Interviewer: The target is an HTH gntR-type domain-containing protein from Streptosporangiaceae.

Target sequence: MLDHGSSTPVYQQLAAILRAQILSGELAPGQAIPSEPAMVRQYGIARTTARRAIRELKAEGLVYTIPGEGTFAGASPEAAPRETAGLPPYRQIAADLADRIRAGTWRPERVMPSEQHLMQEYGVAKETVRRAIALLREQGWVYTVARRGTYVSPVNQWPDG

Starting binder: GRSPSERRRERRARDLLETLRAAKEKGASPKEMQRLISRFAFDYGGLAFVLRLVQSSPELAALVREAYRAQ

Modelled complex:
Amino acid sequence: MLDHGSSTPVYQQLAAILRAQILSGELAPGQAIPSEPAMVRQYGIARTTARRAIRELKAEGLVYTIPGEGTFAGASPEAAPRETAGLPPYRQIAADLADRIRAGTWRPERVMPSEQHLMQEYGVAKETVRRAIALLREQGWVYTVARRGTYVSPVNQWPDG
Amino acid sequence: GRSPSERRRERRARDLLETLRAAKEKGASPKEMQRLISRFAFDYGGLAFVLRLVQSSPELAALVREAYRAQ
Repeated sequence: MLDHGSSTPVYQQLAAILRAQILSGELAPGQAIPSEPAMVRQYGIARTTARRAIRELKAEGLVYTIPGEGTFAGASPEAAPRETAGLPPYRQIAADLADRIRAGTWRPERVMPSEQHLMQEYGVAKETVRRAIALLREQGWVYTVARRGTYVSPVNQWPDG
Repeated sequence: GRSPSERRRERRARDLLETLRAAKEKGASPKEMQRLISRFAFDYGGLAFVLRLVQSSPELAALVREAYRAQ
């Protein structure tokens, strides 16, 4: 299954195999991932290759480690994962703003807080706020009026609305 | 009742489900289905979010599992 002659690094191939097993349900949530030594035996790889593959899956939020017990498929039971975990900051901010729009924090066709206010509220650079607003606009949550600001779209333009 | 976050997850699950259903009706390959799932993941919470969505939606789980089943 692994192709050591491929231009794709072996650790990435292993990560793809395990990722597919997790997403297909072959490895169920809470099921133990084979140990590093077991993967070395099963796949004929170096231990460092197995570690890199697991590290990649952990960064993607697809596995978690319990010290002394092993590595397991699924989101960490200790973390309270947000729908936006693992995304760039601007996508996390866009999702939070969309939630707040949906909740009625700002009414349709009314102005949202300024970019400067949002920078201060979220603790991010202006470019990050602008990227978040651009994504909201693409999704249909907001529209921009030159020199006036950003406004919440009519409800019939909302992506789920 | 349901929390705001649970309602958001339900909406996202329906959106992804409708996308995958439409693609399957048009004969999308497993690879094409994987690309749609990855695009959705890029827009929202990564593949980890997709994994959470399938936990509460059996039909979505079936489509995602089929897309990633061994080829």

Designer: All structures and outcomes here are computed predictions and may not reflect real binding.

Interviewer: What happens with Asp43Val and Gly45Ser in the binder?

Designer: The design scores below its parent. Asp43, in helix 2, only grazes the target's Arg91, while Gly45, in the following loop, makes a backbone hydrogen bond with the target's Glu83. The changed binder cannot be placed reliably, so contacts offer no explanation. The starting sequence remains the parent.

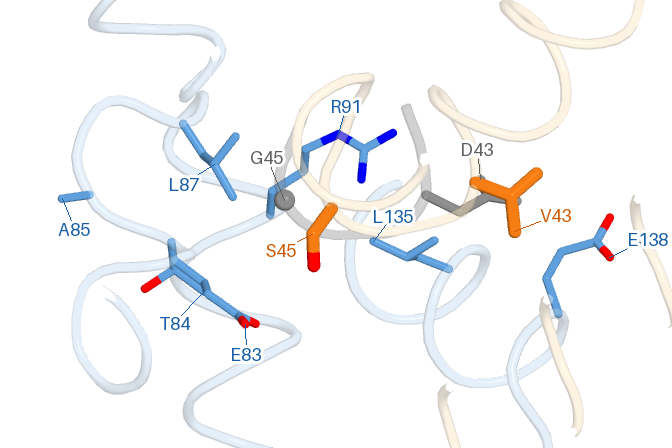
Asp43Val and Gly45Ser near the target's Glu83 and Arg91, with old side chains gray, new ones orange and target residues blue. Dashes in these pictures mark polar contacts in a single prediction; some don't hold up in repeat predictions, and the text doesn't count them.

Interviewer: What about Leu47Tyr and Ala48Gly, in helix 3?

Designer: Predicted binding is improved, and the binder sits differently. Tyr47 keeps leucine's contacts with the target's Arg19, Leu23 and Leu62, and adds Glu60. Position 48 no longer rests on the target's Gly61, and both new residues form backbone hydrogen bonds with its Glu60. The ring may cover more surface while glycine lets the backbones approach. Both changes enter the parent.

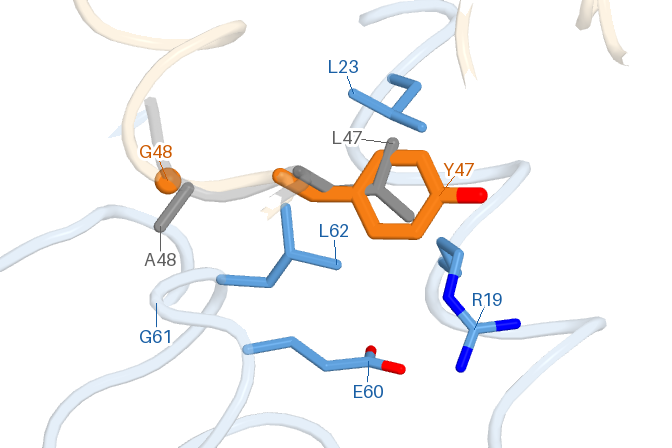
Leu47Tyr and Ala48Gly with the target's Arg19, Leu23, Glu60 and Leu62, the old binder overlaid on the new.

Interviewer: And Arg65Glu with Tyr68Trp, in helix 4?

Designer: This scores far below the parent, with no dependable placement. In the parent, Arg65 lies against the target's Ser24, and Tyr68 covers its Ala20, Leu23 and Ser24. Either the reversed charge or the larger ring could be responsible. Neither is kept.

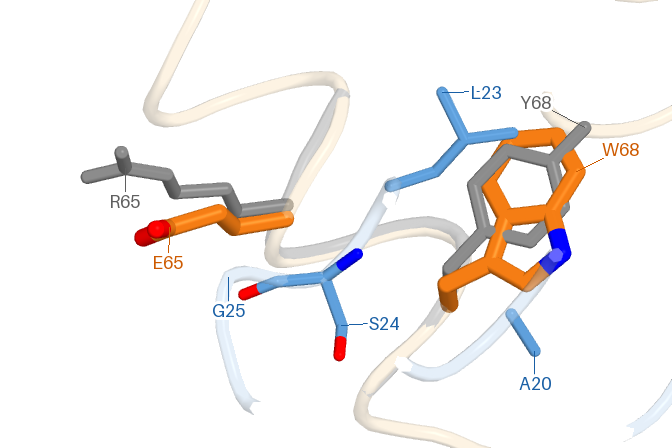
Arg65Glu and Tyr68Trp, overlaid on the parent complex by the target's Ala20, Leu23 and Ser24.

Interviewer: How do Tyr47Ile and Leu51Ile fare?

Designer: The binder is predicted to bind much worse, and its position becomes uncertain. Leu51 sits a helical turn beyond Tyr47, against the target's Ile22, Leu23, Leu62 and Gly74. Isoleucine is also hydrophobic, but it branches next to the backbone and may fit this patch poorly at either position. The parent stands.

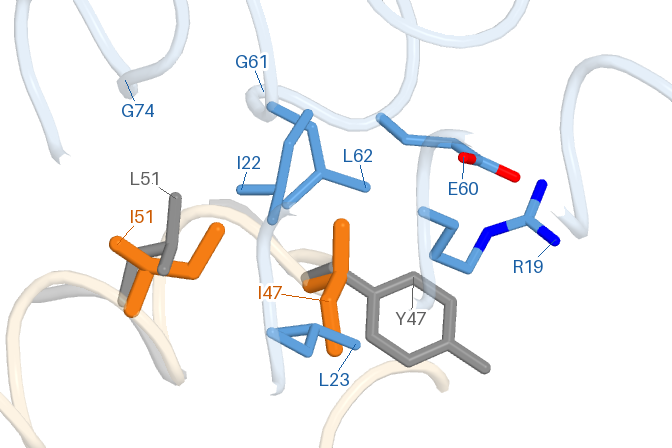
Tyr47Ile and Leu51Ile, overlaid on the parent complex by the target's Ile22, Leu23 and Leu62.

Interviewer: What does Tyr47Phe do alongside Arg65Glu?

Designer: Predicted binding is sharply reduced, again without a trustworthy arrangement, so both are dropped. Phenylalanine removes only the hydroxyl, and Tyr47's hydrogen bond with the target's Glu60 uses the backbone. Arg65Glu, beside the target's Ser24, now features in two large losses. That makes it a suspect, although it never appears alone.

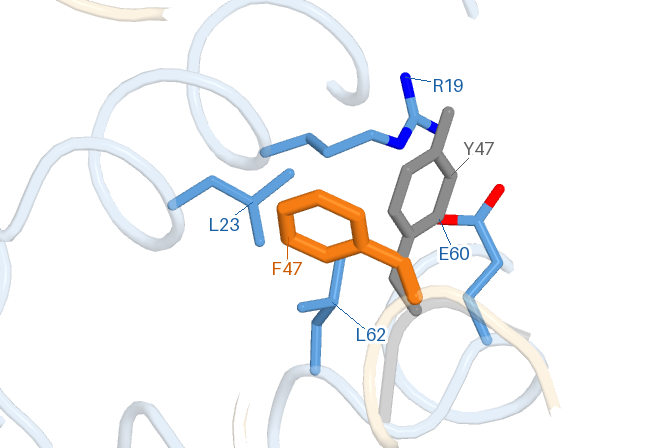
Tyr47Phe, overlaid on the parent complex by the target's Arg19, Leu23, Glu60 and Leu62.

Interviewer: What about Ser5Ile and Arg8Val, in helix 1?

Designer: The design scores far above the parent. Neither old residue has a lasting hold on the target, whereas Ile5 meets its Gln92, Asp96 and Tyr122, and Val8 also leans on Tyr122. The binder shifts: its Pro4 reaches the target's Pro89 and Val124, and its Arg12 forms a salt bridge with Asp96. Hydrophobic side chains around the target's tyrosine ring probably anchor the helix. The pair is carried forward.

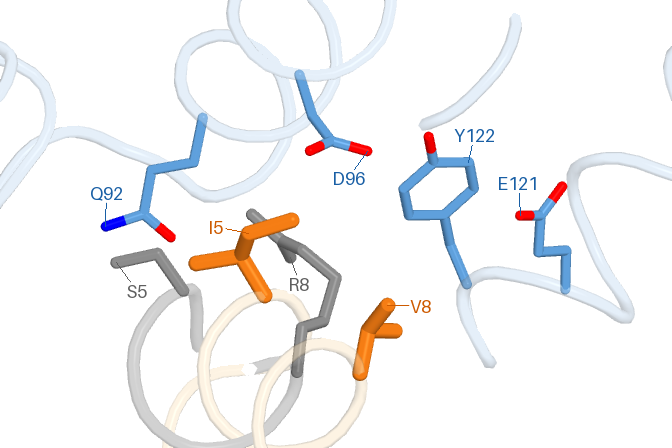
Ser5Ile and Arg8Val with the target's Gln92, Asp96 and Tyr122, the old binder overlaid on the new.

Interviewer: And Ser38Glu with Asp43Lys, in helix 2?

Designer: Predicted binding is essentially unchanged. Position 38 makes no consistent target contact as either residue. Position 43 now hydrogen-bonds to the target's Arg100 through its backbone, which lysine does just as aspartate does. That may be why reversing the charge is tolerated. The parent stays.

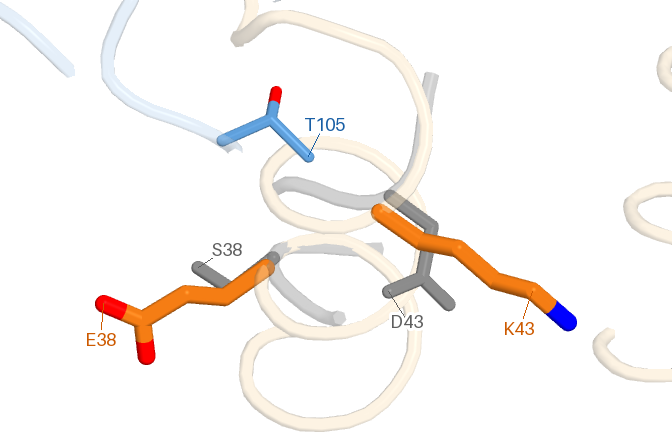
Ser38Glu and Asp43Lys, shown with the target's Thr105.

Interviewer: Suppose Asp43Lys comes with Gln55Leu instead?

Designer: It scores about level with the parent and is not adopted. The backbone bond to the target's Arg100 persists, and position 55, in helix 3, finds no stable partner before or after. A hydrophobic side chain seems to add little without a surface to cover.

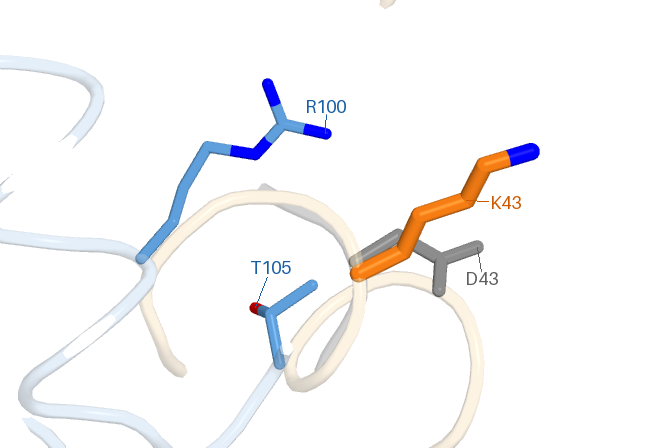
Asp43Lys beside the target's Arg100 and Thr105.

Interviewer: What comes of Phe42Leu and Leu51Lys?

Designer: Predicted binding is greatly reduced. At position 42, in helix 2, leucine keeps the backbone bond to the target's Thr105 and the contact with Gly104, but no longer nestles against Thr105. Lys51 still reaches the target's Leu23 and Leu62 but loses Gly74, and the binder's Val64 comes off Leu23. A charge on this hydrophobic patch is plausibly costly, though the lost ring may matter too. Both are discarded.

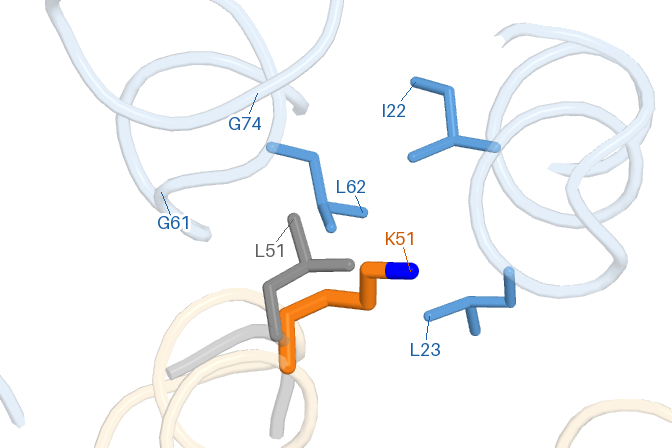
Leu51Lys among the target's Ile22, Leu23, Leu62 and Gly74.

Interviewer: How about Phe42Tyr and Asp43Glu?

Designer: The score is much the same, so the parent is retained. Tyr42 preserves phenylalanine's contacts and adds a hydrogen bond to the backbone of the target's Gly104. Glu43 adds a salt bridge with the target's Arg100 and a backbone bond to Thr105. These extra bonds bring no clear predicted gain, perhaps because the polar groups give up contacts with water to form them.

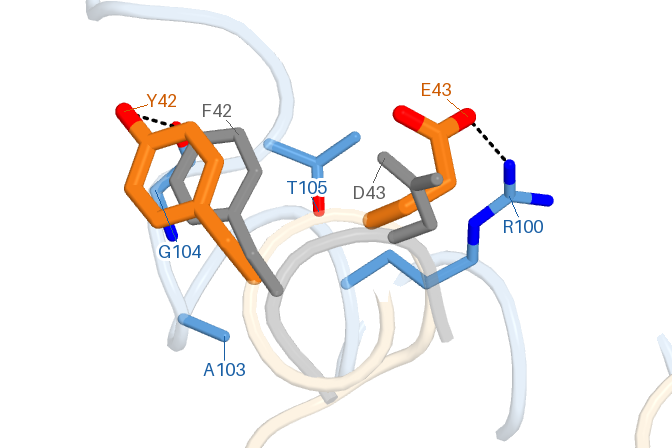
Phe42Tyr and Asp43Glu with the target's Arg100, Gly104 and Thr105.

Interviewer: And Phe42Leu with Gly45Arg?

Designer: That design falls far below the parent and is set aside. Leu42 retains only the backbone bond to the target's Thr105. Gly45 just skims the target, whereas Arg45 presses on its Asp99 and Arg100 and forms a salt bridge with Asp99, but also approaches the positive Arg82. Repulsion, lost loop flexibility or the missing ring could each outweigh the new bridge.

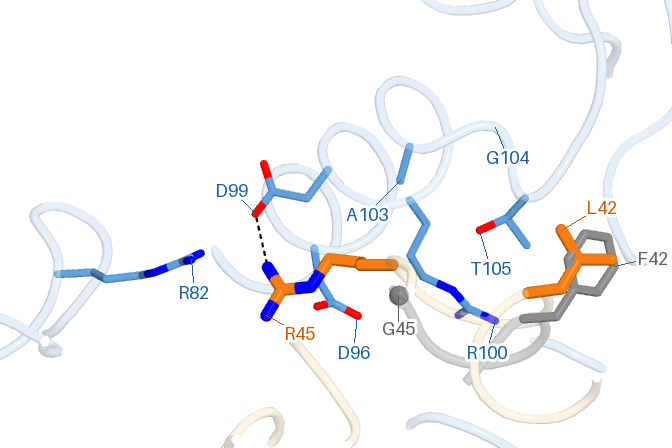
Phe42Leu and Gly45Arg with the target's Arg82, Asp99, Arg100 and Thr105.

Interviewer: What do the loop changes Gly46Ala and Arg69Leu do?

Designer: The binder is predicted to bind far worse, so neither stays. Both old residues only brush the target. Ala46 now rests on its Glu60, and Leu69 on its Ser24 and Glu26. The added contacts do not explain the loss. The turn into helix 3 may need a backbone shape that glycine adopts most easily.

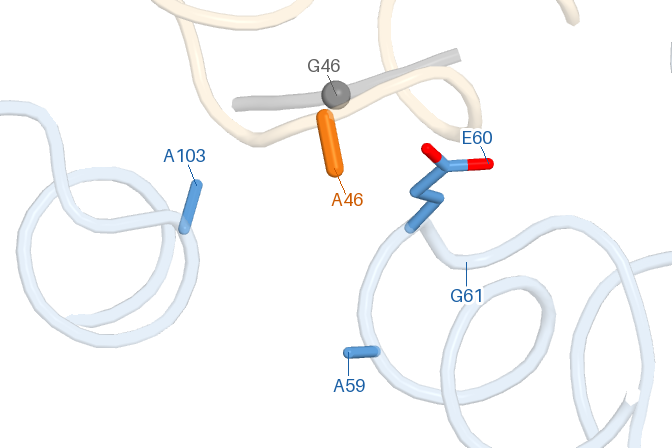
Gly46Ala near the target's Glu60 and Ala103.

Interviewer: What about Val64Ala and Tyr68Gln, in helix 4?

Designer: They score well below the parent, a large loss. Ala64 hardly reaches the target's Leu23, which valine covers. Gln68 keeps the target's Ala20 but gives up Leu23 and Ser24. The binder's Arg65 gains a hydrogen bond to the backbone of Ser24, apparently too little to offset uncovering the leucine. The parent keeps valine and tyrosine.

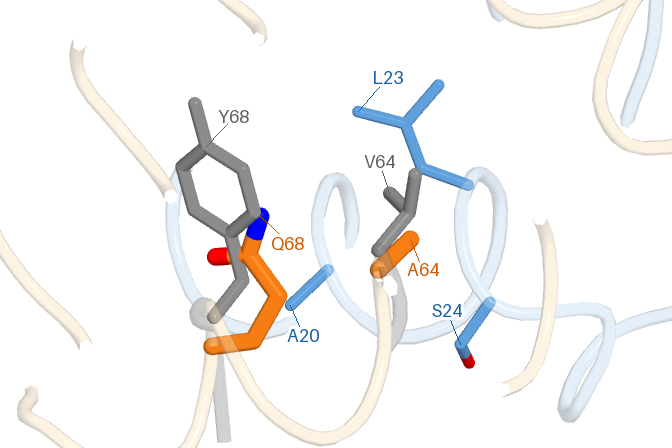
Val64Ala and Tyr68Gln with the target's Ala20, Leu23 and Ser24, the old binder overlaid on the new.

Interviewer: And Arg9Phe with Val54Ala?

Designer: This design is predicted to bind better. In helix 1, Arg9 scarcely meets the target's Asp96, while Phe9 lies against it. Position 54, in helix 3, stays clear of the target, and the binder's Phe42 loses its contact with the target's Gly104. The new ring may extend helix 1's grip, though an indirect effect of Ala54 is possible. Both join the parent.

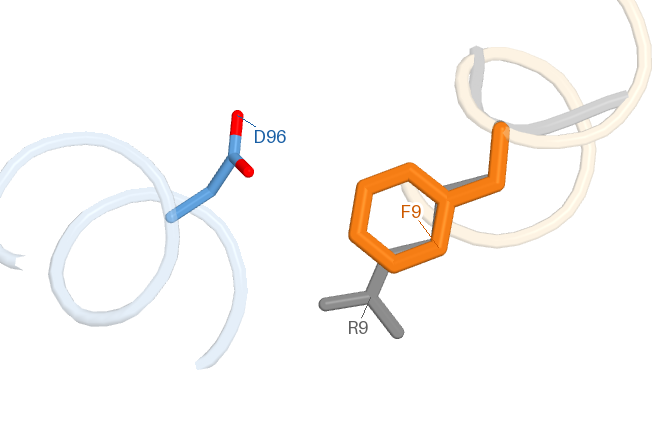
Arg9Phe beside the target's Asp96.

Interviewer: How does Gly46Leu with Arg69Tyr turn out?

Designer: Predicted binding drops steeply, and no reliable complex emerges, so the parent holds. Gly46 lies lightly by the target's Glu60 and Ala103, and Arg69 by its Ser24. Both designs altering these positions lose heavily, which fits a need for glycine at 46, but arginine at 69 could matter instead.

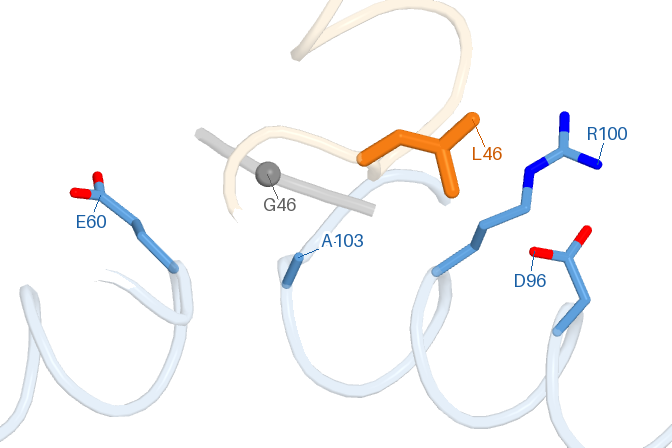
Gly46Leu, overlaid on the parent complex by the target's Glu60 and Ala103.

Interviewer: What happens with Phe42Lys and Asp43Lys?

Designer: The design scores far below the parent and is not kept. The binder shifts, the backbone bonds to the target's Thr105 and Arg100 disappear, and both lysines merely graze the area around its Met119. The binder's Pro4 and Ile5 also trade partners, with Ile5 leaving the target's Ile93 and Asp96. Since Asp43Lys is tolerated in earlier designs, Phe42Lys is the likelier cause.

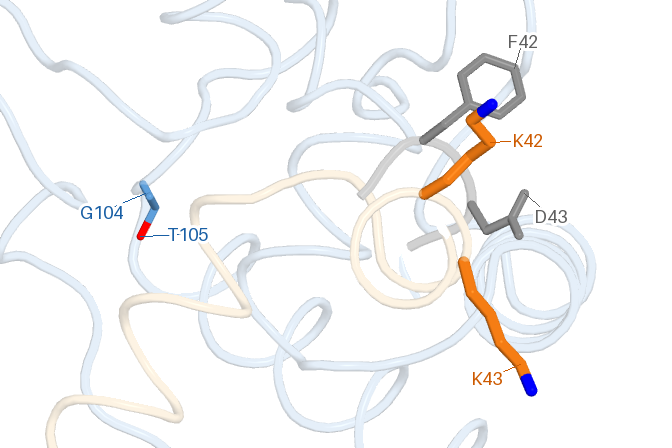
Phe42Lys and Asp43Lys, shown with the target's Gly104 and Thr105.

Interviewer: Which design is best overall?

Designer: The one carrying Ser5Ile, Arg8Val, Arg9Phe, Leu47Tyr, Ala48Gly and Val54Ala. It scores far above the start, with a confidently predicted interface.

Final binder: GRSPIERVFERRARDLLETLRAAKEKGASPKEMQRLISRFAFDYGGYGFVLRLAQSSPELAALVREAYRAQ

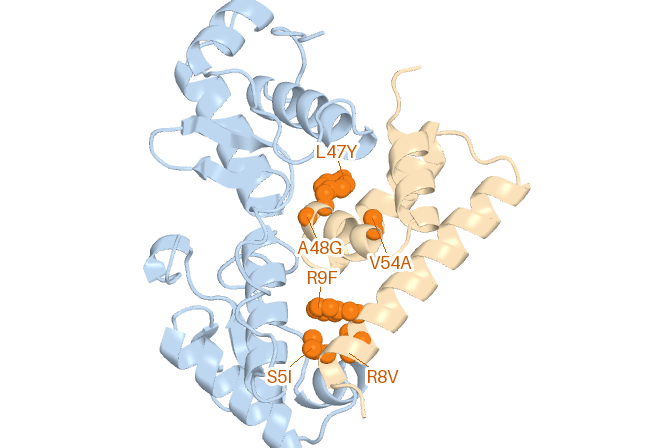
The whole final complex, target pale blue and binder pale orange, with side chains that differ from the start as orange spheres.

Interviewer: What does this target want from a binder?

Designer: The predictions favor hydrophobic cover on two patches. The binder's Pro4, Ile5, Val8 and Phe9 cover the target's surface around Pro89, Ile93, Asp96 and Tyr122, with the binder's Arg12 making salt bridges to Asp96 and Glu121. The binder's Tyr47, Leu51, Val64 and Tyr68 surround the target's Leu23, while the backbones of Tyr47 and Gly48 bond to the target's Glu60.

Between the patches, the predictions favor an aromatic residue at binder position 42, while 43 accepts either charge. Glycines 45 and 46 and arginines 65 and 69 are safest left alone. Because the changes come in pairs, individual blame is uncertain, but the predictions argue against lysine at 42 or 51, isoleucine at 47 and 51, and shrinking the side chains that cover the target's Leu23.